The target is the endoribonuclease YbeY from Mycoplasma, or possibly one domain of it.

Target sequence: MNKILITNKTKYKFKHKKLFKKIVKYVGEEFQTDSTIEVSLIIVDNLMIKELNKKYREKDYATDVLSFPQGAIELRKQIGYYLMGDIYISWEKIIEQTKMFGHSEKREWSYIFTHGMLHLFGLDHIIKEEEDYMNSIAYKIMEKIKVGRQ

The starting binder is a 68-residue minibinder: MTEERKAELREQAKEFFDEFLEENPNGDYKAFVKFARKALASFDGNTHEHIFIADVMREFYREWKAAQ

The predicted pose of the binder on its target:
């Protein structure tokens, strides 16, 4: 059974846990995982995520999402394939992007969390080929959870 | 992380990438992602080291792709 653990380090009221459980399920299905997926979502602000980005990625700016693979690699090898990791999302970046792009908060949270999940699966989007592949999966997930672009 | 450890991890990433090319001589990004996930699952390291190797492998992929 797939699991999402949510830790909110801010005063922001997060209300999309059930939807995010679906995202975890559909991403796992896309990559044909044989194992239970366990993910930790940590909701932070811009200051906190900037510090994390600097510490772990040597980049001194606030980003919307950071994903860190976690866990006992040896245990994963023994009991099957599953992804354990932490996804940090800045609620302030979500709100900024919602205003900038004219999307609902639900849409923006879902899209950014989906990208965070895809990063845990090893995807990136620096060159066109990477971006096209990542987007094809992200759009498929967004369609499955029935969250439109608007 | 020390420069010596970074050099060791860069060597590991190169070894993984060479294995990828050997198994997937005409591989695309989808094949690379699948291979890299398996390779990193076998690597005994902490989160920082996993991020570093993954980033370096992606750099090798991009360089190889650009040379096509």
């Amino acid at each position: 059974m797939n699991k999402i653990l949510i830790t909110n380090k801010t005063k922001y009221k997060f209300k999309h846990k059930k939807l995010f459980k679906k995202i975890v399920k559909y991403v796992g299905e896309e990559f044909q995982t044989d194992s239970t997926i366990e993910v930790s979502l940590i909701i932070v602000d811009n200051l906190m995520i900037k510090e994390l980005n600097k510490k772990y990625r040597e980049k001194d700016y606030a980003t919307d999402v950071l994903s860190f693979p976690q866990g006992a690699i040896e245990l994963r090898k023994q009991i099957g394939y599953y992804l354990m990791g932490d996804i940090y999302i800045s609620w302030e970046k979500i709100i900024e992007q919602t205003k900038m792009f004219g999307h609902s908060e639900k849409r923006e949270w879902s899209y950014i969390f989906t990208h965070g999940m895809l990063h845990l699966f090893g995807l990136d989007h620096i060159i066109k080929e990477e971006e096209d592949y990542m987007n094809s999966i992200a759009y498929k997930i967004m369609e499955k959870i029935k969250v439109g672009r608007q | 992380m020390t420069e010596e450890r970074k050099a060791e991890l860069r060597e590991q990433a190169k070894e993984f990438f060479d294995e990828f090319l050997e198994e997937n001589p005409n591989g695309d990004y989808k094949a690379f992602v699948k291979f890299a996930r398996k390779a990193l699952a076998s690597f005994d390291g902490n989160t920082h080291e996993h991020i570093f190797i993954a980033d370096v492998m992606r750099e090798f992929y991009r360089e190889w792709k650009a040379a096509q």

On the target, the site includes a strand bearing F68 and P69, loops bearing Y81, Y82 and G122 to I127, and helical residues such as R57, I73, R76, F121, E129, E130 and Y133. All structures and binding effects here are computed, not measured. Each mutant is made from the running best and compared with it, and substitutions always refer to the binder.

Problem: Binder K30, in helix 2, rests against target Y133. Could K30N cost the binder some of its predicted grip?

Solution: Yes, the modelled grip loosens, and the mutant has no reliable placement on the target. Lysine's long, flexible chain may lie along the aromatic ring in a way that asparagine cannot.

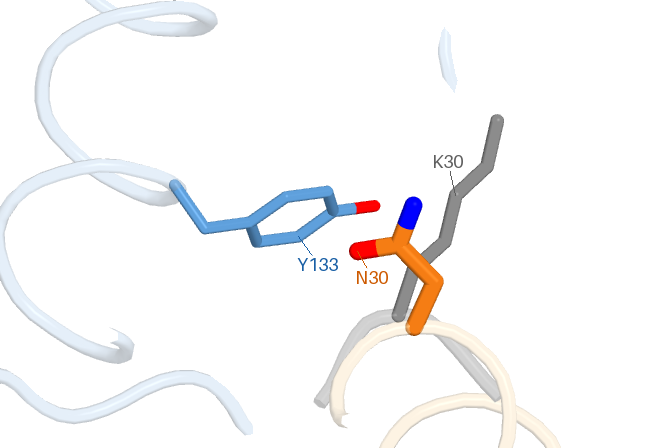
K30N near target Y133, with the old side chain gray, the new one orange and target residues blue. The close-ups each come from a single predicted structure, whose polar contacts are dashed; a bond that most other predictions lack is treated as absent in the text.

Problem: Binder H50, in helix 3, makes no lasting target contact. Would the binder be predicted to bind better or worse after H50G?

Solution: Worse, apparently, and its position becomes uncertain. No lost contact explains this, but glycine's flexibility may weaken the helix.

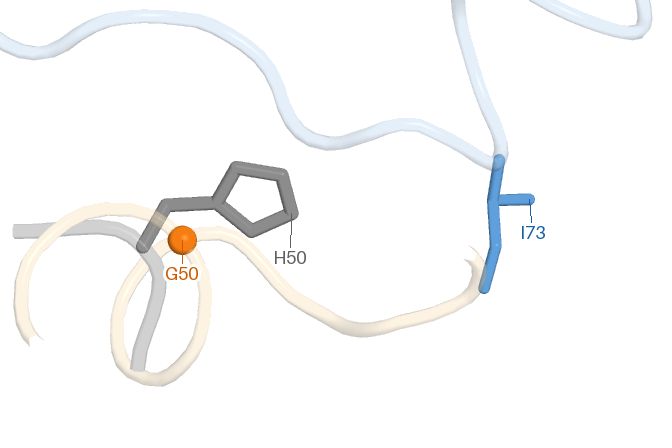
H50G near target I73.

Problem: Binder Y29, in helix 2, packs against target L123, E129, E130 and Y133. It hydrogen-bonds to the D124 backbone and, through its own backbone, to E129. True or false: Y29L changes predicted binding very little.

Solution: False; predicted binding deteriorates, with no dependable pose. Leucine lacks both the broad ring and the hydroxyl that probably let tyrosine serve so many neighbours.

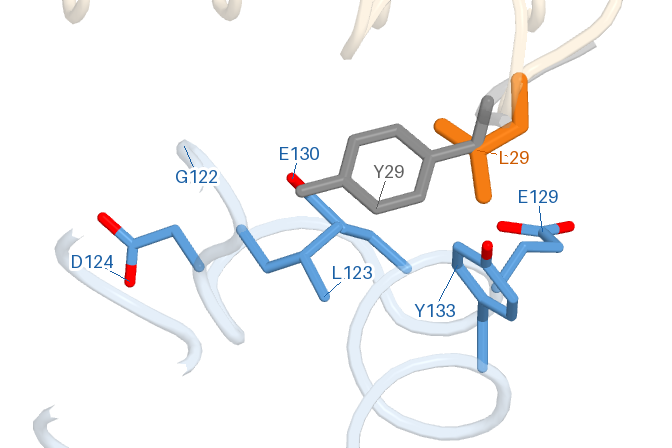
Y29L among target G122, L123, D124, E129, E130 and Y133.

Problem: Binder V33, in helix 2, touches target L123. Binder R62, in helix 3, forms salt bridges with target D124 and E130 and leans on I126 and I127. Would you expect V33W+R62H to destabilise the complex?

Solution: Yes, it is predicted to be less stable, and its geometry is unresolved. Tryptophan may crowd L123, or histidine may fail to replace the salt bridges; the pair cannot tell us which.

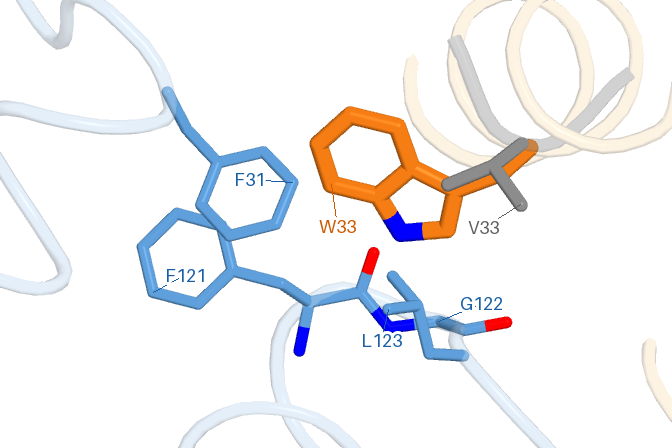
V33W, laid onto the earlier design's pose, with target F31, F121, G122 and L123.

Problem: R62I alone replaces that same arginine. In the model, does this mutant hold onto the target as well as before?

Solution: No, it is predicted to hold less well, without a trustworthy pose. Isoleucine could suit the target's two isoleucines, but it offers no charge to D124 and E130.

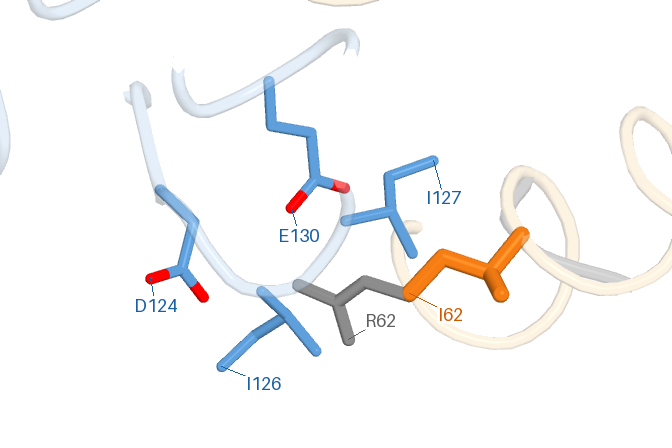
R62I, laid onto the earlier design's pose, with target D124, I126, I127 and E130.

Problem: Binder A41, in helix 2, only grazes target I73. How does A41W stack up against the running best on predicted binding?

Solution: Roughly level, so it is not kept. Tryptophan packs against target I73 and Y82, yet the added contact brings no clear gain.

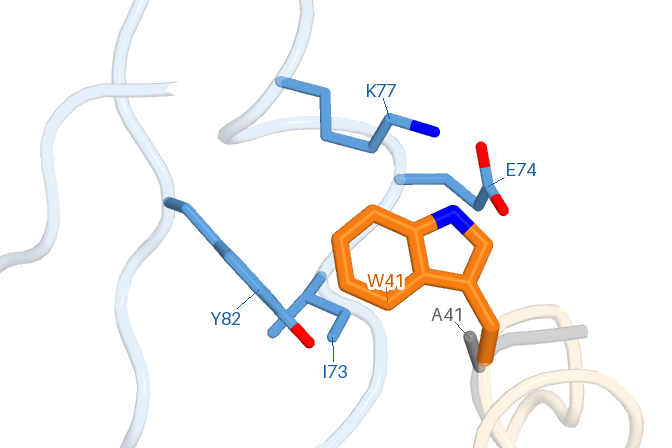
A41W with target I73, E74, K77 and Y82.

Problem: Binder R58, in helix 3, packs and forms a salt bridge with target D124, hydrogen-bonds to the G122 backbone, and lies near the like-charged R57. Could R58A cost some predicted grip?

Solution: Yes, the computed grip loosens and the pose is in doubt. Alanine may be too small and nonpolar for the space beside this loop.

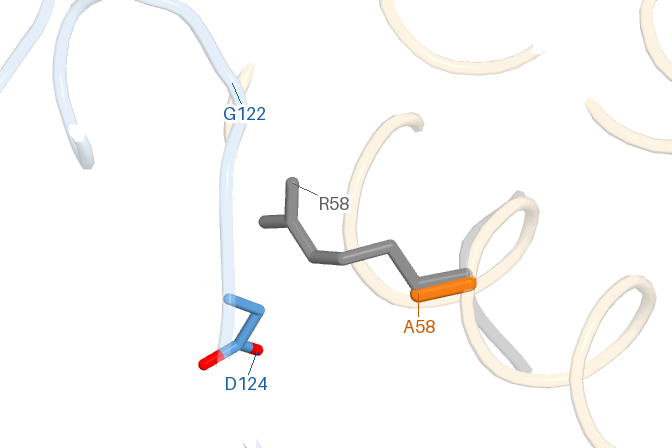
R58A, laid onto the earlier design's pose, with target G122 and D124.

Problem: Binder S42, in helix 2, has no persistent target contact. Would predicted binding be better or worse after S42Q?

Solution: Neither, it should be similar, and serine stays. Glutamine finds no steady partner either, although binder H50 now touches target P69.

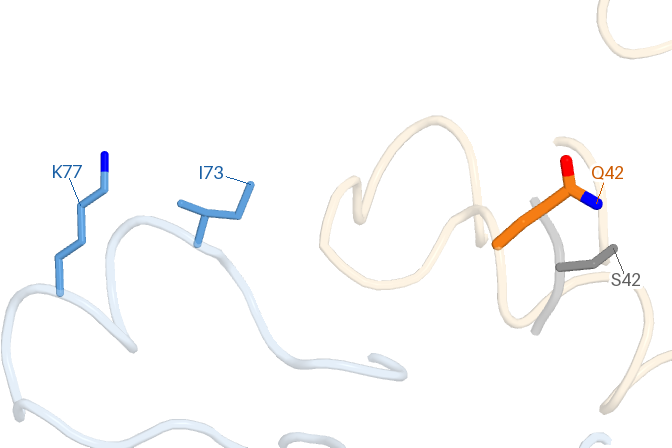
S42Q near target I73 and K77.

Problem: Binder R37, in helix 2, lies against target F121. True or false: R37N changes predicted binding very little.

Solution: False; predicted binding improves, and this mutant becomes the running best. Asparagine hydrogen-bonds to the F121 backbone. A short amide probably suits this exposed backbone better than a long, charged chain does.

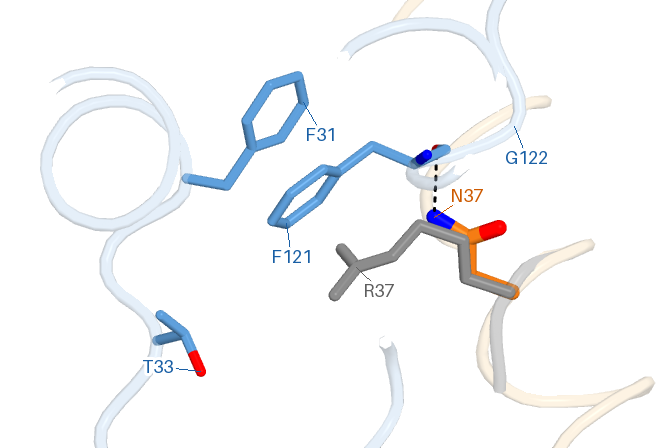
R37N with target F31, T33, F121 and G122.

Problem: Binder K30 still rests on target Y133. Would you expect K30Y to destabilise the complex?

Solution: Yes, the modelled complex is likely destabilised, and no convincing arrangement emerges. With both asparagine and tyrosine falling short, lysine's flexible reach or its charge seems to matter.

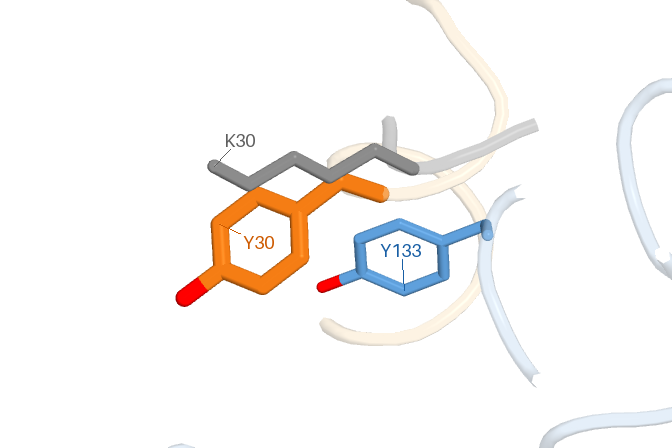
K30Y near target Y133.

Problem: In the running best, binder H50 packs against target I73. Is H50L predicted to hold onto the target as well as before?

Solution: Yes, and even better in the model, so it is carried forward. Leucine packs against target P69 and Y81. Elsewhere, binder N37 meets target Y82, binder D44 meets I73, and the backbone of binder F43 hydrogen-bonds to R76. Unlike glycine, leucine favors a helix and offers a nonpolar surface, either of which may help.

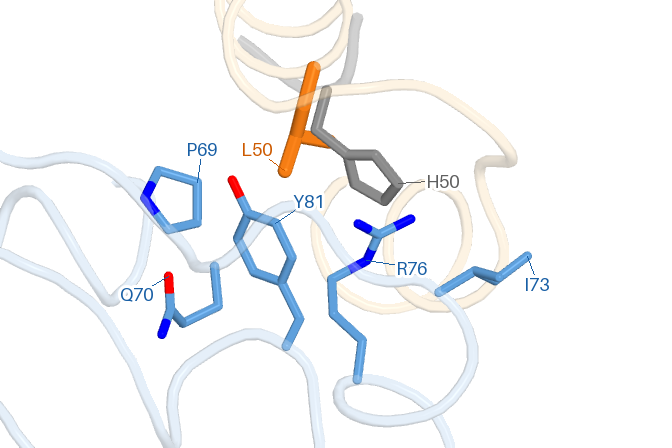
H50L with target P69, Q70, I73, R76 and Y81.

Problem: Binder A54, in helix 3, has no steady target contact, while binder R58 now packs on target D124 and remains near the positive R57. How does A54S+R58H stack up on predicted binding?

Solution: Far ahead, making it the running best. S54 has no steady contact, and H58 only brushes target G122, D124 and E130. Binder T47 gains packing on target F68 and P69 and a hydrogen bond to Q70, while binder L50 leaves P69 and binder I51 leaves Y56. Histidine may ease repulsion from R57 while retaining bulk that alanine lacks, but neither substitution can be credited alone.

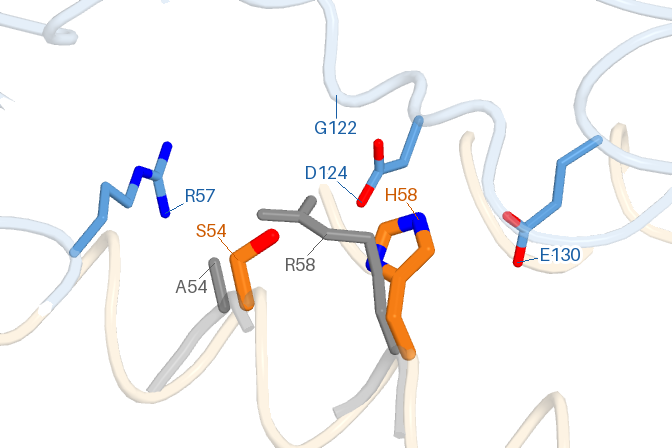
A54S+R58H with target R57, G122, D124 and E130.

Problem: Binder F43, in a loop, hydrogen-bonds through its backbone to target R76. Binder Y61, in helix 3, packs against and hydrogen-bonds to target E129. Could F43Y+Y61P cost some predicted grip?

Solution: Yes, the modelled grip loosens greatly, leaving no credible pose. Proline is the likelier cause, since it removes the hydroxyl and disrupts helices, though neither change is tested separately.

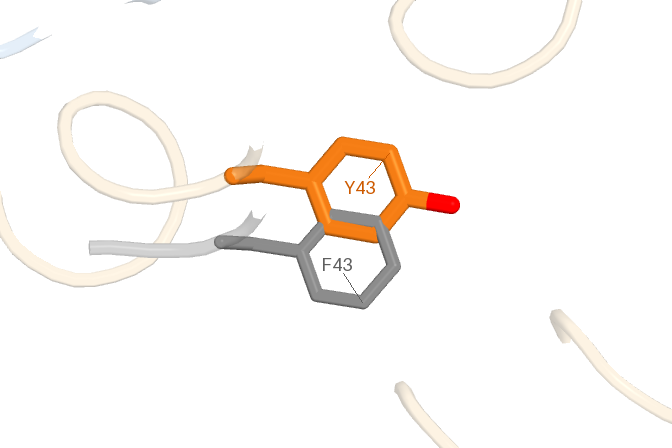
F43Y, with no target residue close enough to be drawn.

Problem: Binder K38, in helix 2, lacks a steady target contact, and binder D44, in the loop, touches target I73. Would predicted binding be better or worse after K38Y+D44V?

Solution: Much worse, apparently. Neither new residue engages the target steadily. Binder L50 regains target P69 and binder H58 hydrogen-bonds to the G122 backbone, but binder K6, V33 and F43 lose their links to target E58, G122 and R76, respectively. The loop may have shifted, though the blame cannot be divided.

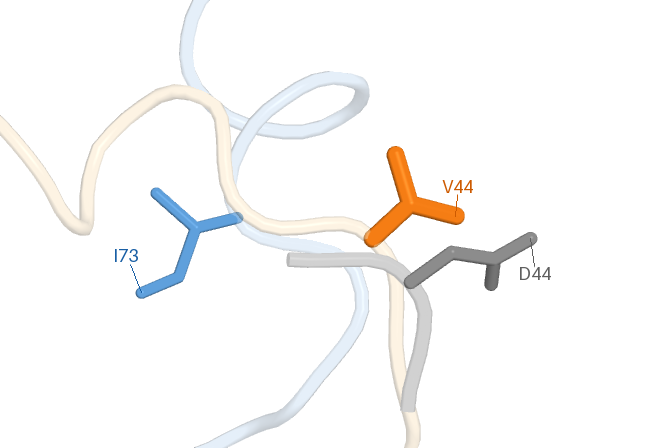
D44V near target I73.

Problem: Binder D55, in helix 3, forms a salt bridge with target R57 and sits near the like-charged D124. True or false: D55L changes predicted binding very little.

Solution: False; predicted binding deteriorates sharply. Leucine hardly reaches R57, and binder F43, D44 and T47 lose contacts with target R76, I73 and P69, respectively. The salt bridge seems to be worth more than any relief from repulsion.

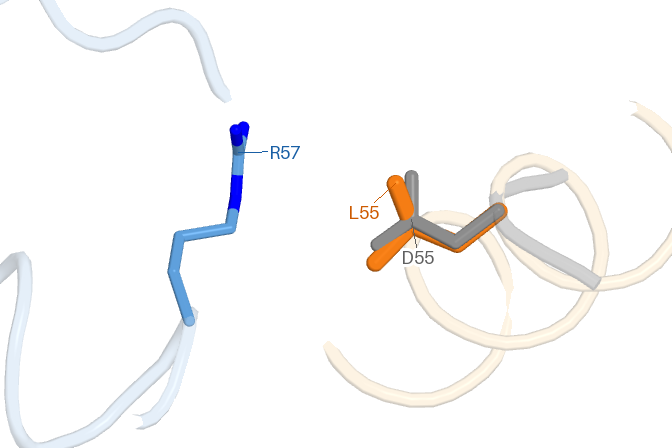
D55L near target R57.

Problem: Binder R62 still bridges target D124 and E130 and packs on I126 and I127. Would you expect R62D to destabilise the complex?

Solution: Yes, severely according to the prediction, which cannot place the binder with confidence. Aspartate probably repels both acids. Like isoleucine, it lacks arginine's reach and positive charge.

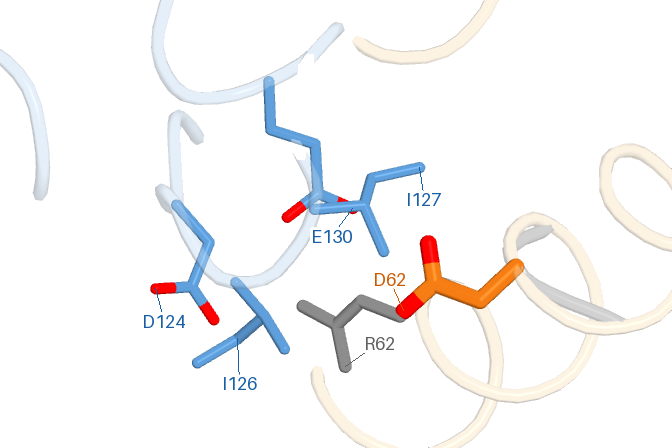
R62D, laid onto the earlier design's pose, with target D124, I126, I127 and E130.

Problem: Binder I51, in helix 3, packs against target R57, F68 and P69. Is I51L predicted to hold on as well as before?

Solution: Yes, about as well in the model, and isoleucine stays. Leucine lets go of R57 but keeps F68 and P69, suggesting that either nonpolar shape serves.

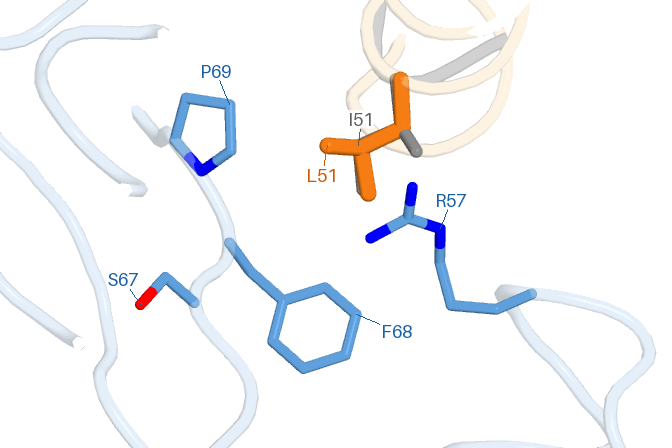
I51L with target R57, S67, F68 and P69.

The best design overall carries R37N+H50L+A54S+R58H. It is predicted to bind far better than the start, with a confidently modelled interface.

Final sequence: MTEERKAELREQAKEFFDEFLEENPNGDYKAFVKFANKALASFDGNTHELIFISDVMHEFYREWKAAQ

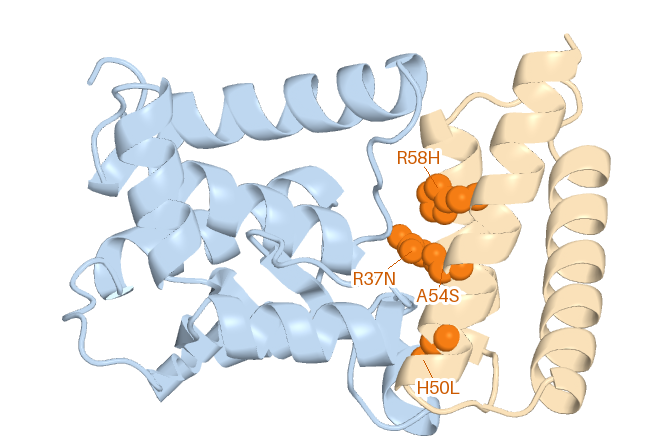
The final complex, with the target pale blue, the binder pale orange and side chains that differ from the start as orange spheres.

The predictions favor charge matching on helix 3: a long, positive R62 for target D124 and E130, and an acidic D55 for target R57. On helix 2, they favor aromatic Y29 against target L123 and its neighbours, flexible K30 along Y133, and a short amide at 37 for the F121 backbone. Binder Y61 and K65 engage target E129, and binder K6 pairs with E58, though none is tested alone.

Around the target's strand, the models favor a nonpolar residue at binder position 51 over F68 and P69, with T47 hydrogen-bonding alongside. They prefer leucine at 50, which finally rests on target R76, and histidine at 58 together with serine at 54.

They disfavor glycine at 50, alanine at 58, and removing or reversing the charge at 62 or removing it at 55. V33W+R62H, F43Y+Y61P and K38Y+D44V are disfavored as pairs, while larger side chains at 41 or 42 bring no clear predicted benefit.